# A minibinder against a DUF1264 domain protein

The target is a DUF1264 domain protein from Dikarya: MSDIPTDNNNVPGDPRTAKSRVLEGGASMVQDFTPTQQICAHLNAFHVYADDPTRCVEANHYCAHVTEGKILPHLRQCLLYDSTKPNARLLGVEYMITPRLFQTLPPEERKLWHTHEYEVKSGMLIMPAPALVPDAAWDAAETAEMRDIIPLYGKTYHFWQVDRGDQVPLGPPQLMGSFTSDERVRMAHPGGLDGLCQERNERFGTDHRVKAEKRRDIESPETHPDADAMWK

The starting design is an 82-residue minibinder: DDDDDDKKKIMKKAKKIVRKMKKLMKKLQNSDDKEEKDQLAKRIVKLLMRLTFLVKKGGNDDELKDILEDAKDEVDEVFAKN

This is the structural model for those sequences.
């Protein structure tokens, strides 16, 4: 069995020659990374551990939208990272589904899913602004996207409990939920939502309170009682 | 000479993007449909980001930068009123 990159027998500083490096580079440049290129949205929020509501972590969501097929009319699938830096740790994954799909799930499965109402209405959930887009235009596009997101249910698992300081991803996957109220945020952060978001807001040049005001007129969805089971 | 051809292609694409953006902004200003306005807002912002990328690809040429700044100003004005 051959490991890529392959056919190398060089030195000096060798053991990988200029020839060997060229071959590896060539193979990498022709590989198809299409699924990862489908990511079309960056979202930032905080996830709380379903089994320990005193712990939460910031998560950067990189989401693709899956709209193909009549059976799966709208699914979002997100890779989760602990930062926006090149060496960010891959936390886990999240799937978001429509209320229609959620209704088709068995009761035990529904209990794994959380809502997004509080995250949207409170301004906790943001789309970090790209450089060089006027603030008013970005805010309008973000608010439009939040109107699309607020009715969705999410299912989130983290594999790397980065808040423990683990140097590798240890332990079983952890079910994560969303905060559903200011009081529940305070269980994990004594400074509440304002304290939790302070450093994140500074880092992205944003203010969750301004976003909450802009989202005031977004209609809160009716939500299924099985969702957000960690709080019930 | 090769640089001139590439710059010409990039400029042509940039102007096409701007024309599309102006068309969508006019639709947005004339719309009373919240769902339509939401979709137009997302499309306009996407085109502005494409224009930004295209200007960087063109080496931040002064004429391309002017086109981008004019587009950003127009977008800002349209969304500040709505």
């Amino acid at each position: 069995m051959s490991d890529i990159p392959t056919d190398n027998n060089n030195v000096p500083g060798d053991p990988r020659t200029a020839k060997s490096r060229v071959l590896e580079g060539g193979a990498s440049m022709v590989q198809d990374f299409t699924p990862t290129q489908q990511i079309c949205a960056h979202l930032n929020a905080f996830h709380v551990y379903a089994d320990d509501p005193t712990r939460c972590v910031e998560a950067n969501h990189y989401c693709a939208h899956v709209t193909e097929g009549k059976i799966l009319p709208h699914l979002r699938q997100c890779l989760l990272y602990d930062s926006t830096k090149p060496n960010a740790r891959l936390l886990g994954v999240e799937y978001m589904i429509t209320p229609r799909l959620f209704q088709t799930l068995p009761p035990e499965e529904r209990k794994l899913w959380h809502t997004h109402e509080y995250e949207v209405k409170s301004g906790m959930l943001i789309m970090p602004a790209p450089a060089l887009v006027p603030d008013a235009a970005w805010d309008a596009a973000e608010t439009a996207e939040m109107r699309d997101i607020i009715p969705l249910y999410g299912k989130t698992y983290h594999f790397w409990q980065v808040d423990r300081g683990d140097q590798v991803p240890l332990g079983p996957p952890q079910l994560m939920g969303s905060f559903t109220s200011d009081e529940r945020v305070r269980m994990a952060h004594p400074g509440g939502l304002d304290g939790l978001c302070q450093e994140r807001n500074e880092r992205f040049g944003t203010d969750h309170r301004v976003k909450a005001e802009k989202r005031r007129d977004i209609e809160s969805p009716e939500t299924h009682p099985d969702a957000d089971a960690m709080w019930k | 000479d090769d640089d001139d051809d590439d710059k010409k292609k990039i400029m042509k694409k940039a102007k096409k993007i701007v024309r599309k953006m102006k068309k969508l902004m006019k639709k947005l200003q004339n719309s009373d449909d919240k769902e339509e306005k939401d979709q137009l807002a997302k499309r306009i912002v996407k085109l502005l980001m494409r224009l930004t990328f295209l200007v960087k690809k063109g080496g931040n040429d002064d004429e391309l930068k002017d086109i981008l700044e004019d587009a950003k100003d127009e977008v800002d004005e349209v969304f500040a009123k709505n």

Nothing here has been assayed; all structures and effects on binding are a model's predictions.

The site comprises a nonpolar target loop, P130 to P134, and the helix that follows it. That helix presents W138 and a patch of alanines (A136, A137, A140, A141 and A144), then the charged E145, R147 and D148. The binder meets this surface with its second and third helices. Each mutant is made from the best design so far and compared with it.

## The margin of helix 2

The first mutant, E35K with K46R, is predicted to bind more tightly than the starting design. Neither helix 2 position makes lasting contact with the target before or after, although binder D38 gains packing against target R147. The pair makes the binder more positive, but the contacts offer no clear explanation, and neither edit can be credited alone. Both are carried forward.

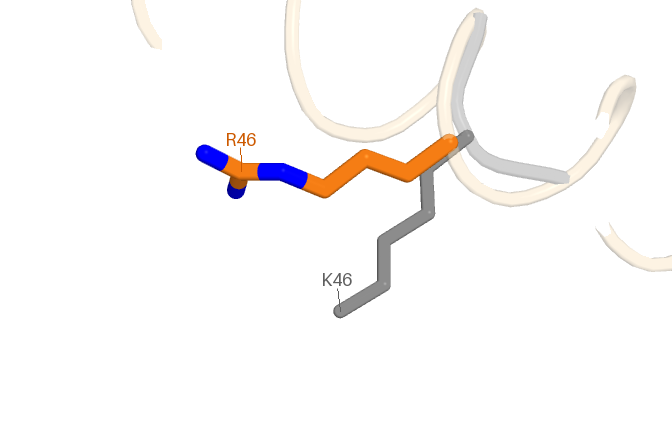
K46R, with the old side chain gray and the new one orange; target residues, blue in these close-ups, are too distant to appear here. Dashes in these pictures mark polar contacts in a single prediction; some don't hold up in repeat predictions, and the text doesn't count them.

## The face of the target helix

The F79L mutant is expected to bind far worse. Binder F79, on helix 3, lies across target A136, A137 and A140; with leucine, the model cannot place the binder reliably. Alanines make a shallow surface, which a broad aromatic ring probably covers better than a smaller, branched side chain. F79 stays.

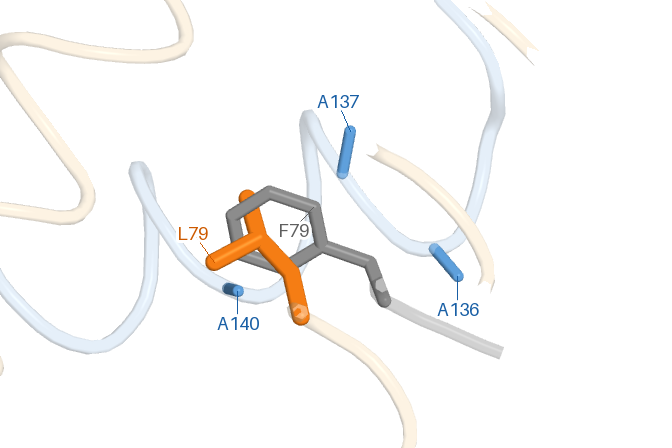
F79L beside target A136, A137 and A140.

A41Y, on helix 2, is computed to reduce affinity. Tyrosine touches target A140 just as alanine does, but contacts shift elsewhere. Binder M49 gains target P130, while binder K34, V45 and F79 lose their packing against target R147, V133 and A136, respectively. The bulky ring may disturb how the binder sits, and it is not kept.

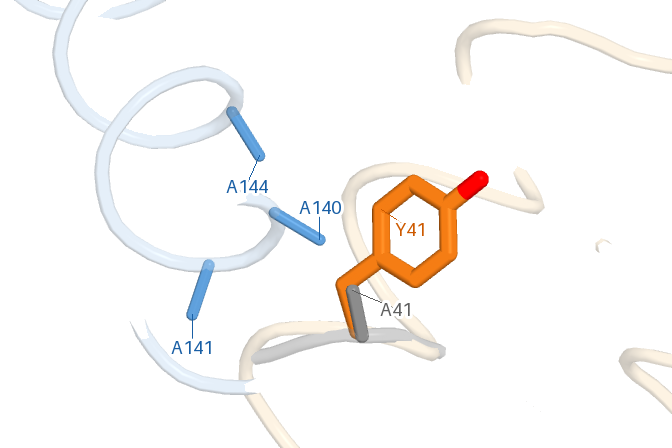
A41Y with target A140, A141 and A144.

With K42F, the binder's predicted grip is far weaker. K42, on helix 2, does two jobs: its hydrocarbon stem rests against target A141, A144 and E145, and its charged tip forms salt bridges with E145 and D148. The mutant yields no dependable docked structure, plausibly because phenylalanine cannot pair with either acid. The lysine remains.

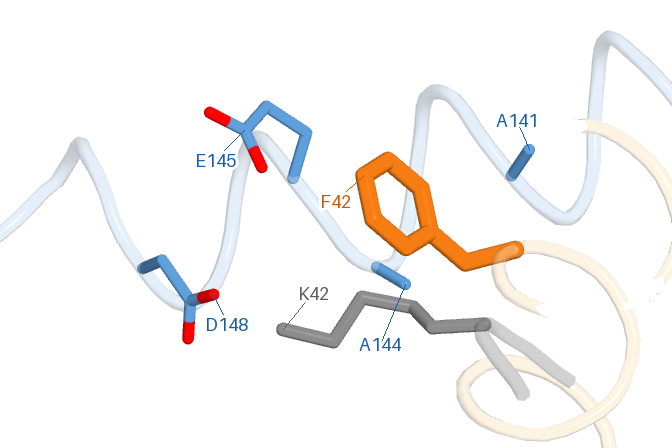
K42F with target A141, A144, E145 and D148.

With D38H and F79Y together, the binder is modelled to hold the target far less firmly, and its placement becomes uncertain. Binder D38, on helix 2, touches target A144 and R147 and forms a salt bridge with the latter. Histidine gives up that negative charge, while tyrosine at 79 brings a hydroxyl toward the nonpolar alanine patch. Either could be responsible, and both are dropped.

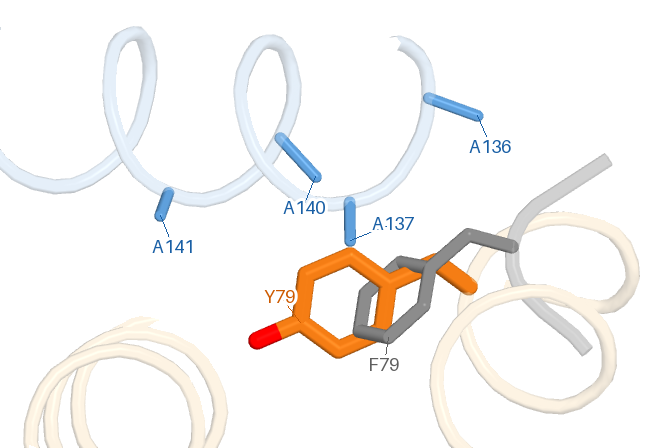
F79Y with target A136, A137, A140 and A141.

The model says that K42I with D76E greatly weakens the interface. Binder I42 retains only target A144, losing both salt bridges, whereas E76 on helix 3 touches target P134 as D76 does. Binder K34 and D38 also stop packing against target R147, though binder K72 gains target L132. The missing charge pairs are the likelier cause, but this mutant cannot separate the edits. Neither is kept.

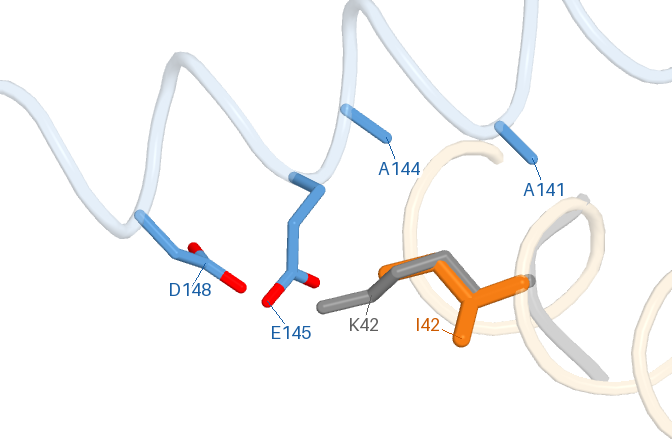
K42I with target A141, A144, E145 and D148.

## The target loop and the charged end

K72R, on helix 3, registers as a probable gain in predicted affinity. The binder's lysine only grazes target L132 and P134. Arginine lies against L132 and donates a hydrogen bond to its backbone, while binder V75 comes into contact with P134. Even a nonpolar loop offers polar backbone atoms, and arginine's longer reach seems to exploit them. R72 joins the best design so far.

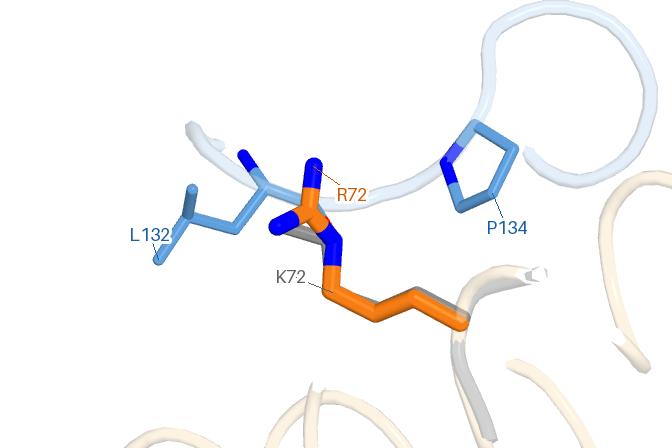
K72R beside target L132 and P134.

The mutant combining D38E and L48Y, both on helix 2, is predicted to bind far worse. Locally, little looks amiss: E38 keeps the salt bridge to target R147 and touches T143 and A144, while Y48 keeps leucine's contact with target V133 and adds a hydrogen bond to the L132 backbone.

Elsewhere, binder T52 loses target L132, and binder F79 loses target A140. Binder K34 trades its packing against target R147 for a salt bridge with target D217, and binder K35 moves against the similarly charged R147. The larger side chains may shift the binder enough to outweigh the new bonds. Both edits are discarded.

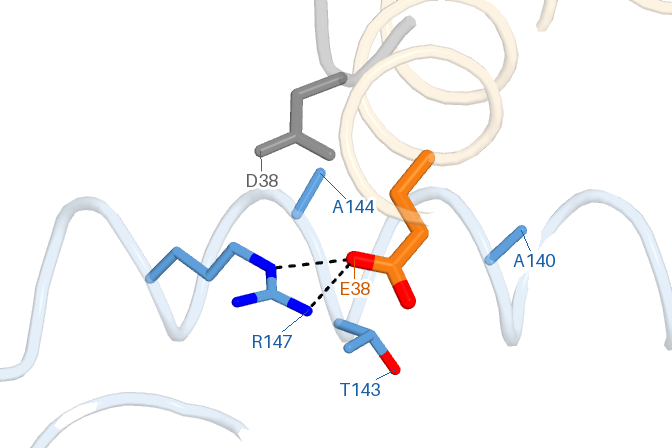
D38E with target A140, T143, A144 and R147.

L48I with M49V lowers the computed affinity. Binder position 48 still meets target V133. At 49, methionine can reach target P130 and W138, whereas valine merely brushes V133. Lost reach is a reasonable explanation, although the isoleucine may contribute too. L48 and M49 stay.

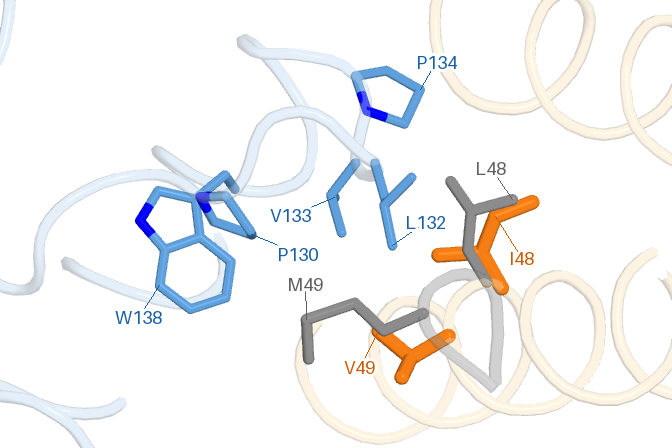
L48I and M49V with target P130, L132, V133, P134 and W138.

## The binder's periphery and central face

With D6M, the binder is expected to grip the target about as well as before. This helix 1 position has no persistent target contact as either residue, which probably explains why exchanging an acid for a nonpolar side chain matters so little. The edit is not adopted.

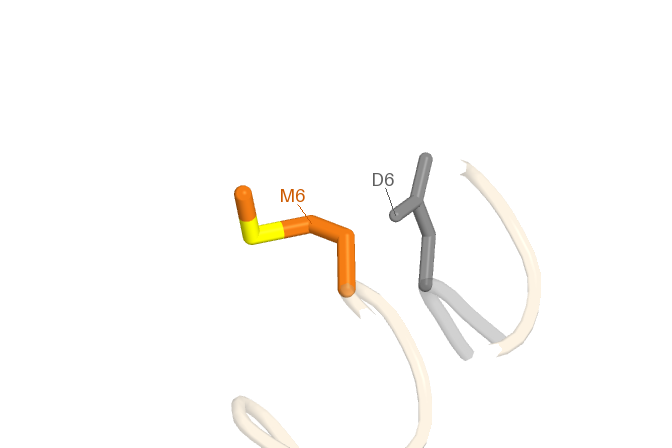
D6M, with no target residue near enough to draw.

With D38I, the modelled hold is far less firm. Isoleucine cannot reproduce the aspartate's salt bridge to target R147, and no trustworthy bound arrangement emerges. Removing the acid probably accounts for the loss. Charge may not be the whole requirement, since the mutant containing E38 also fares badly, though that one carries L48Y as well. D38 is retained.

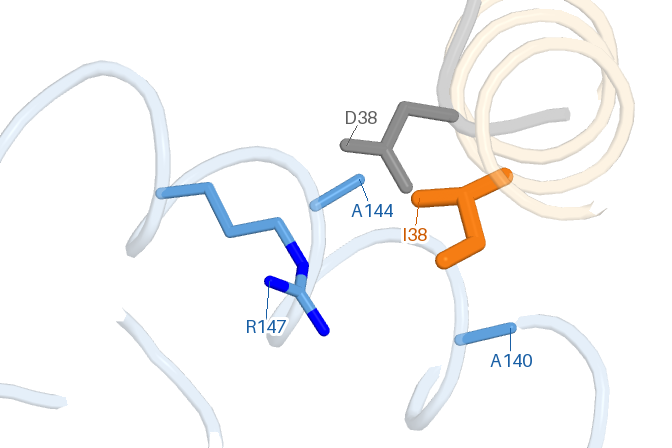
D38I with target A140, A144 and R147.

According to the model, V45M severely weakens the interface. Binder V45, in the middle of helix 2, nestles among target V133, A137, W138 and A141, where loop and helix meet. With methionine, the binder has no convincing position on the target. Both residues are nonpolar, so the likely problem is a long side chain in a space suited to a compact one. Valine stays.

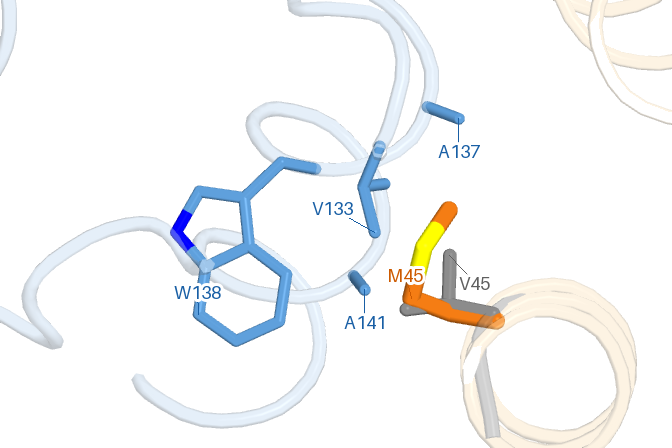
V45M laid onto the earlier design's pose, with target V133, A137, W138 and A141.

D76E alone comes out as probably indistinguishable from the best design so far in predicted binding. Either acid rests against target P134, so the extra methylene seems tolerated. This also points to K42I as the costly edit in the earlier pair, although the binder has since acquired R72. D76 remains.

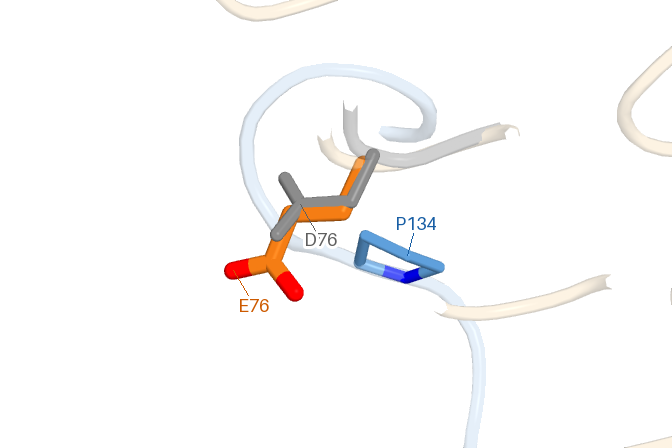
D76E beside target P134.

The K81Q mutant is predicted to bind about equally well. The position lies in the binder's C-terminal loop, where neither lysine nor glutamine consistently reaches the target, so its charge appears to matter little. The edit is left out.

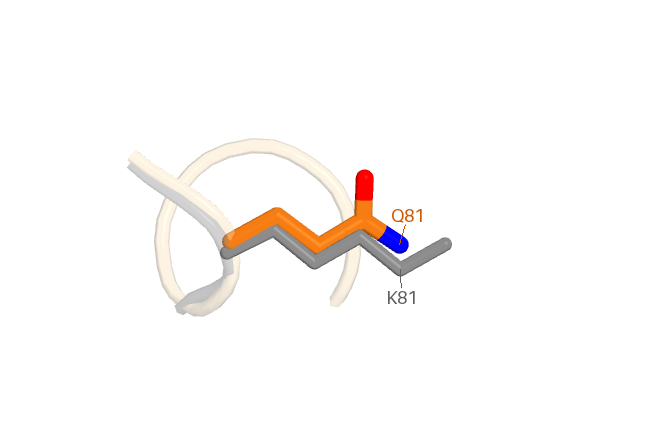
K81Q, with the old binder laid onto the new pose and no target residue near enough to draw.

## Along the contact face of helix 2

T52I is computed to enhance affinity. Both side chains touch target L132, and both branch close to the backbone, but isoleucine replaces threonine's hydroxyl with hydrocarbon. That probably makes a better partner for a leucine, even though binder V45 loses its contact with target V133. I52 is carried forward.

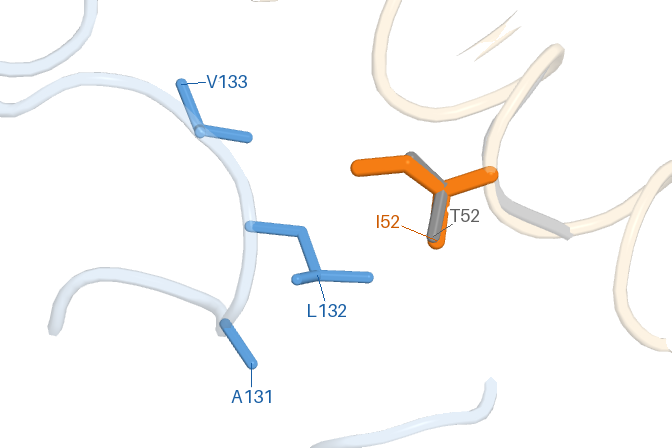
T52I, with the old binder laid onto the new pose, beside target A131, L132 and V133.

With K34R and A41T, the binder's predicted grip improves. R34, like the lysine it replaces, lies against target R147 despite their shared positive charge. T41 keeps alanine's contact with target A140 and adds A141, while binder K42 loses A141 and binder V75 loses target P134. A modest enlargement at 41 may fill space where tyrosine is too bulky, but the gain belongs to the pair. Both edits are kept.

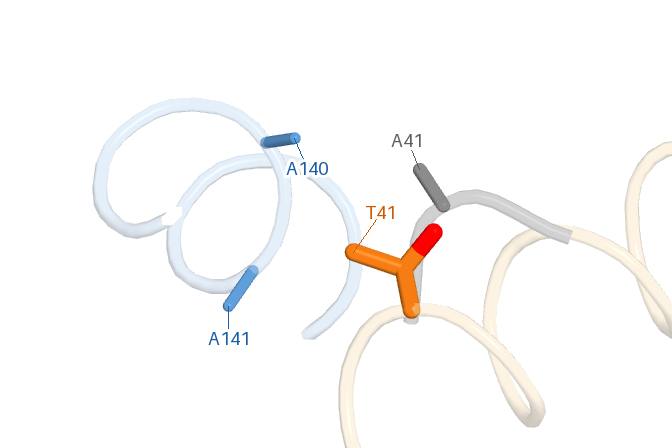
A41T with target A140 and A141.

## The interface as a whole

The best design overall carries K34R, E35K, A41T, K46R, T52I and K72R: DDDDDDKKKIMKKAKKIVRKMKKLMKKLQNSDDRKEKDQLTKRIVRLLMRLIFLVKKGGNDDELKDILEDARDEVDEVFAKN

It is predicted to bind far better than the starting design, and its interface is modelled with confidence. In that complex, binder F53 also touches target V11.

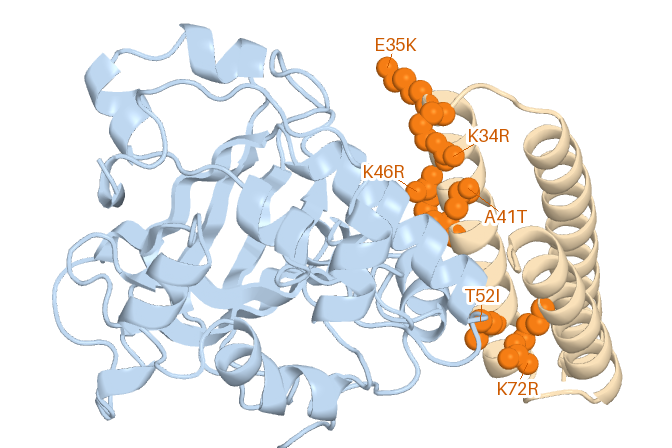
The final complex, with the target pale blue, the binder pale orange and the side chains that differ from the start as orange spheres.

The predictions favor a closely fitted nonpolar face with polar anchors at either end. At the charged end, they favor aspartate at binder position 38 for target R147, and lysine at 42 for target E145 and D148. Across the target's alanine patch, the binder is best served by a small residue at 41, compact valine at 45 and phenylalanine at 79. Along the target loop, the preferred binder residues are leucine at 48, a long methionine at 49, isoleucine at 52 and an arginine at 72 that reaches the backbone of target L132.

The same predictions argue against nonpolar replacements at binder positions 38 and 42, bulky residues at 41 and 45, and trading the ring at 79 for leucine. An added hydrogen bond is best judged together with the packing around it, since it can accompany a poorer fit across the rest of the site.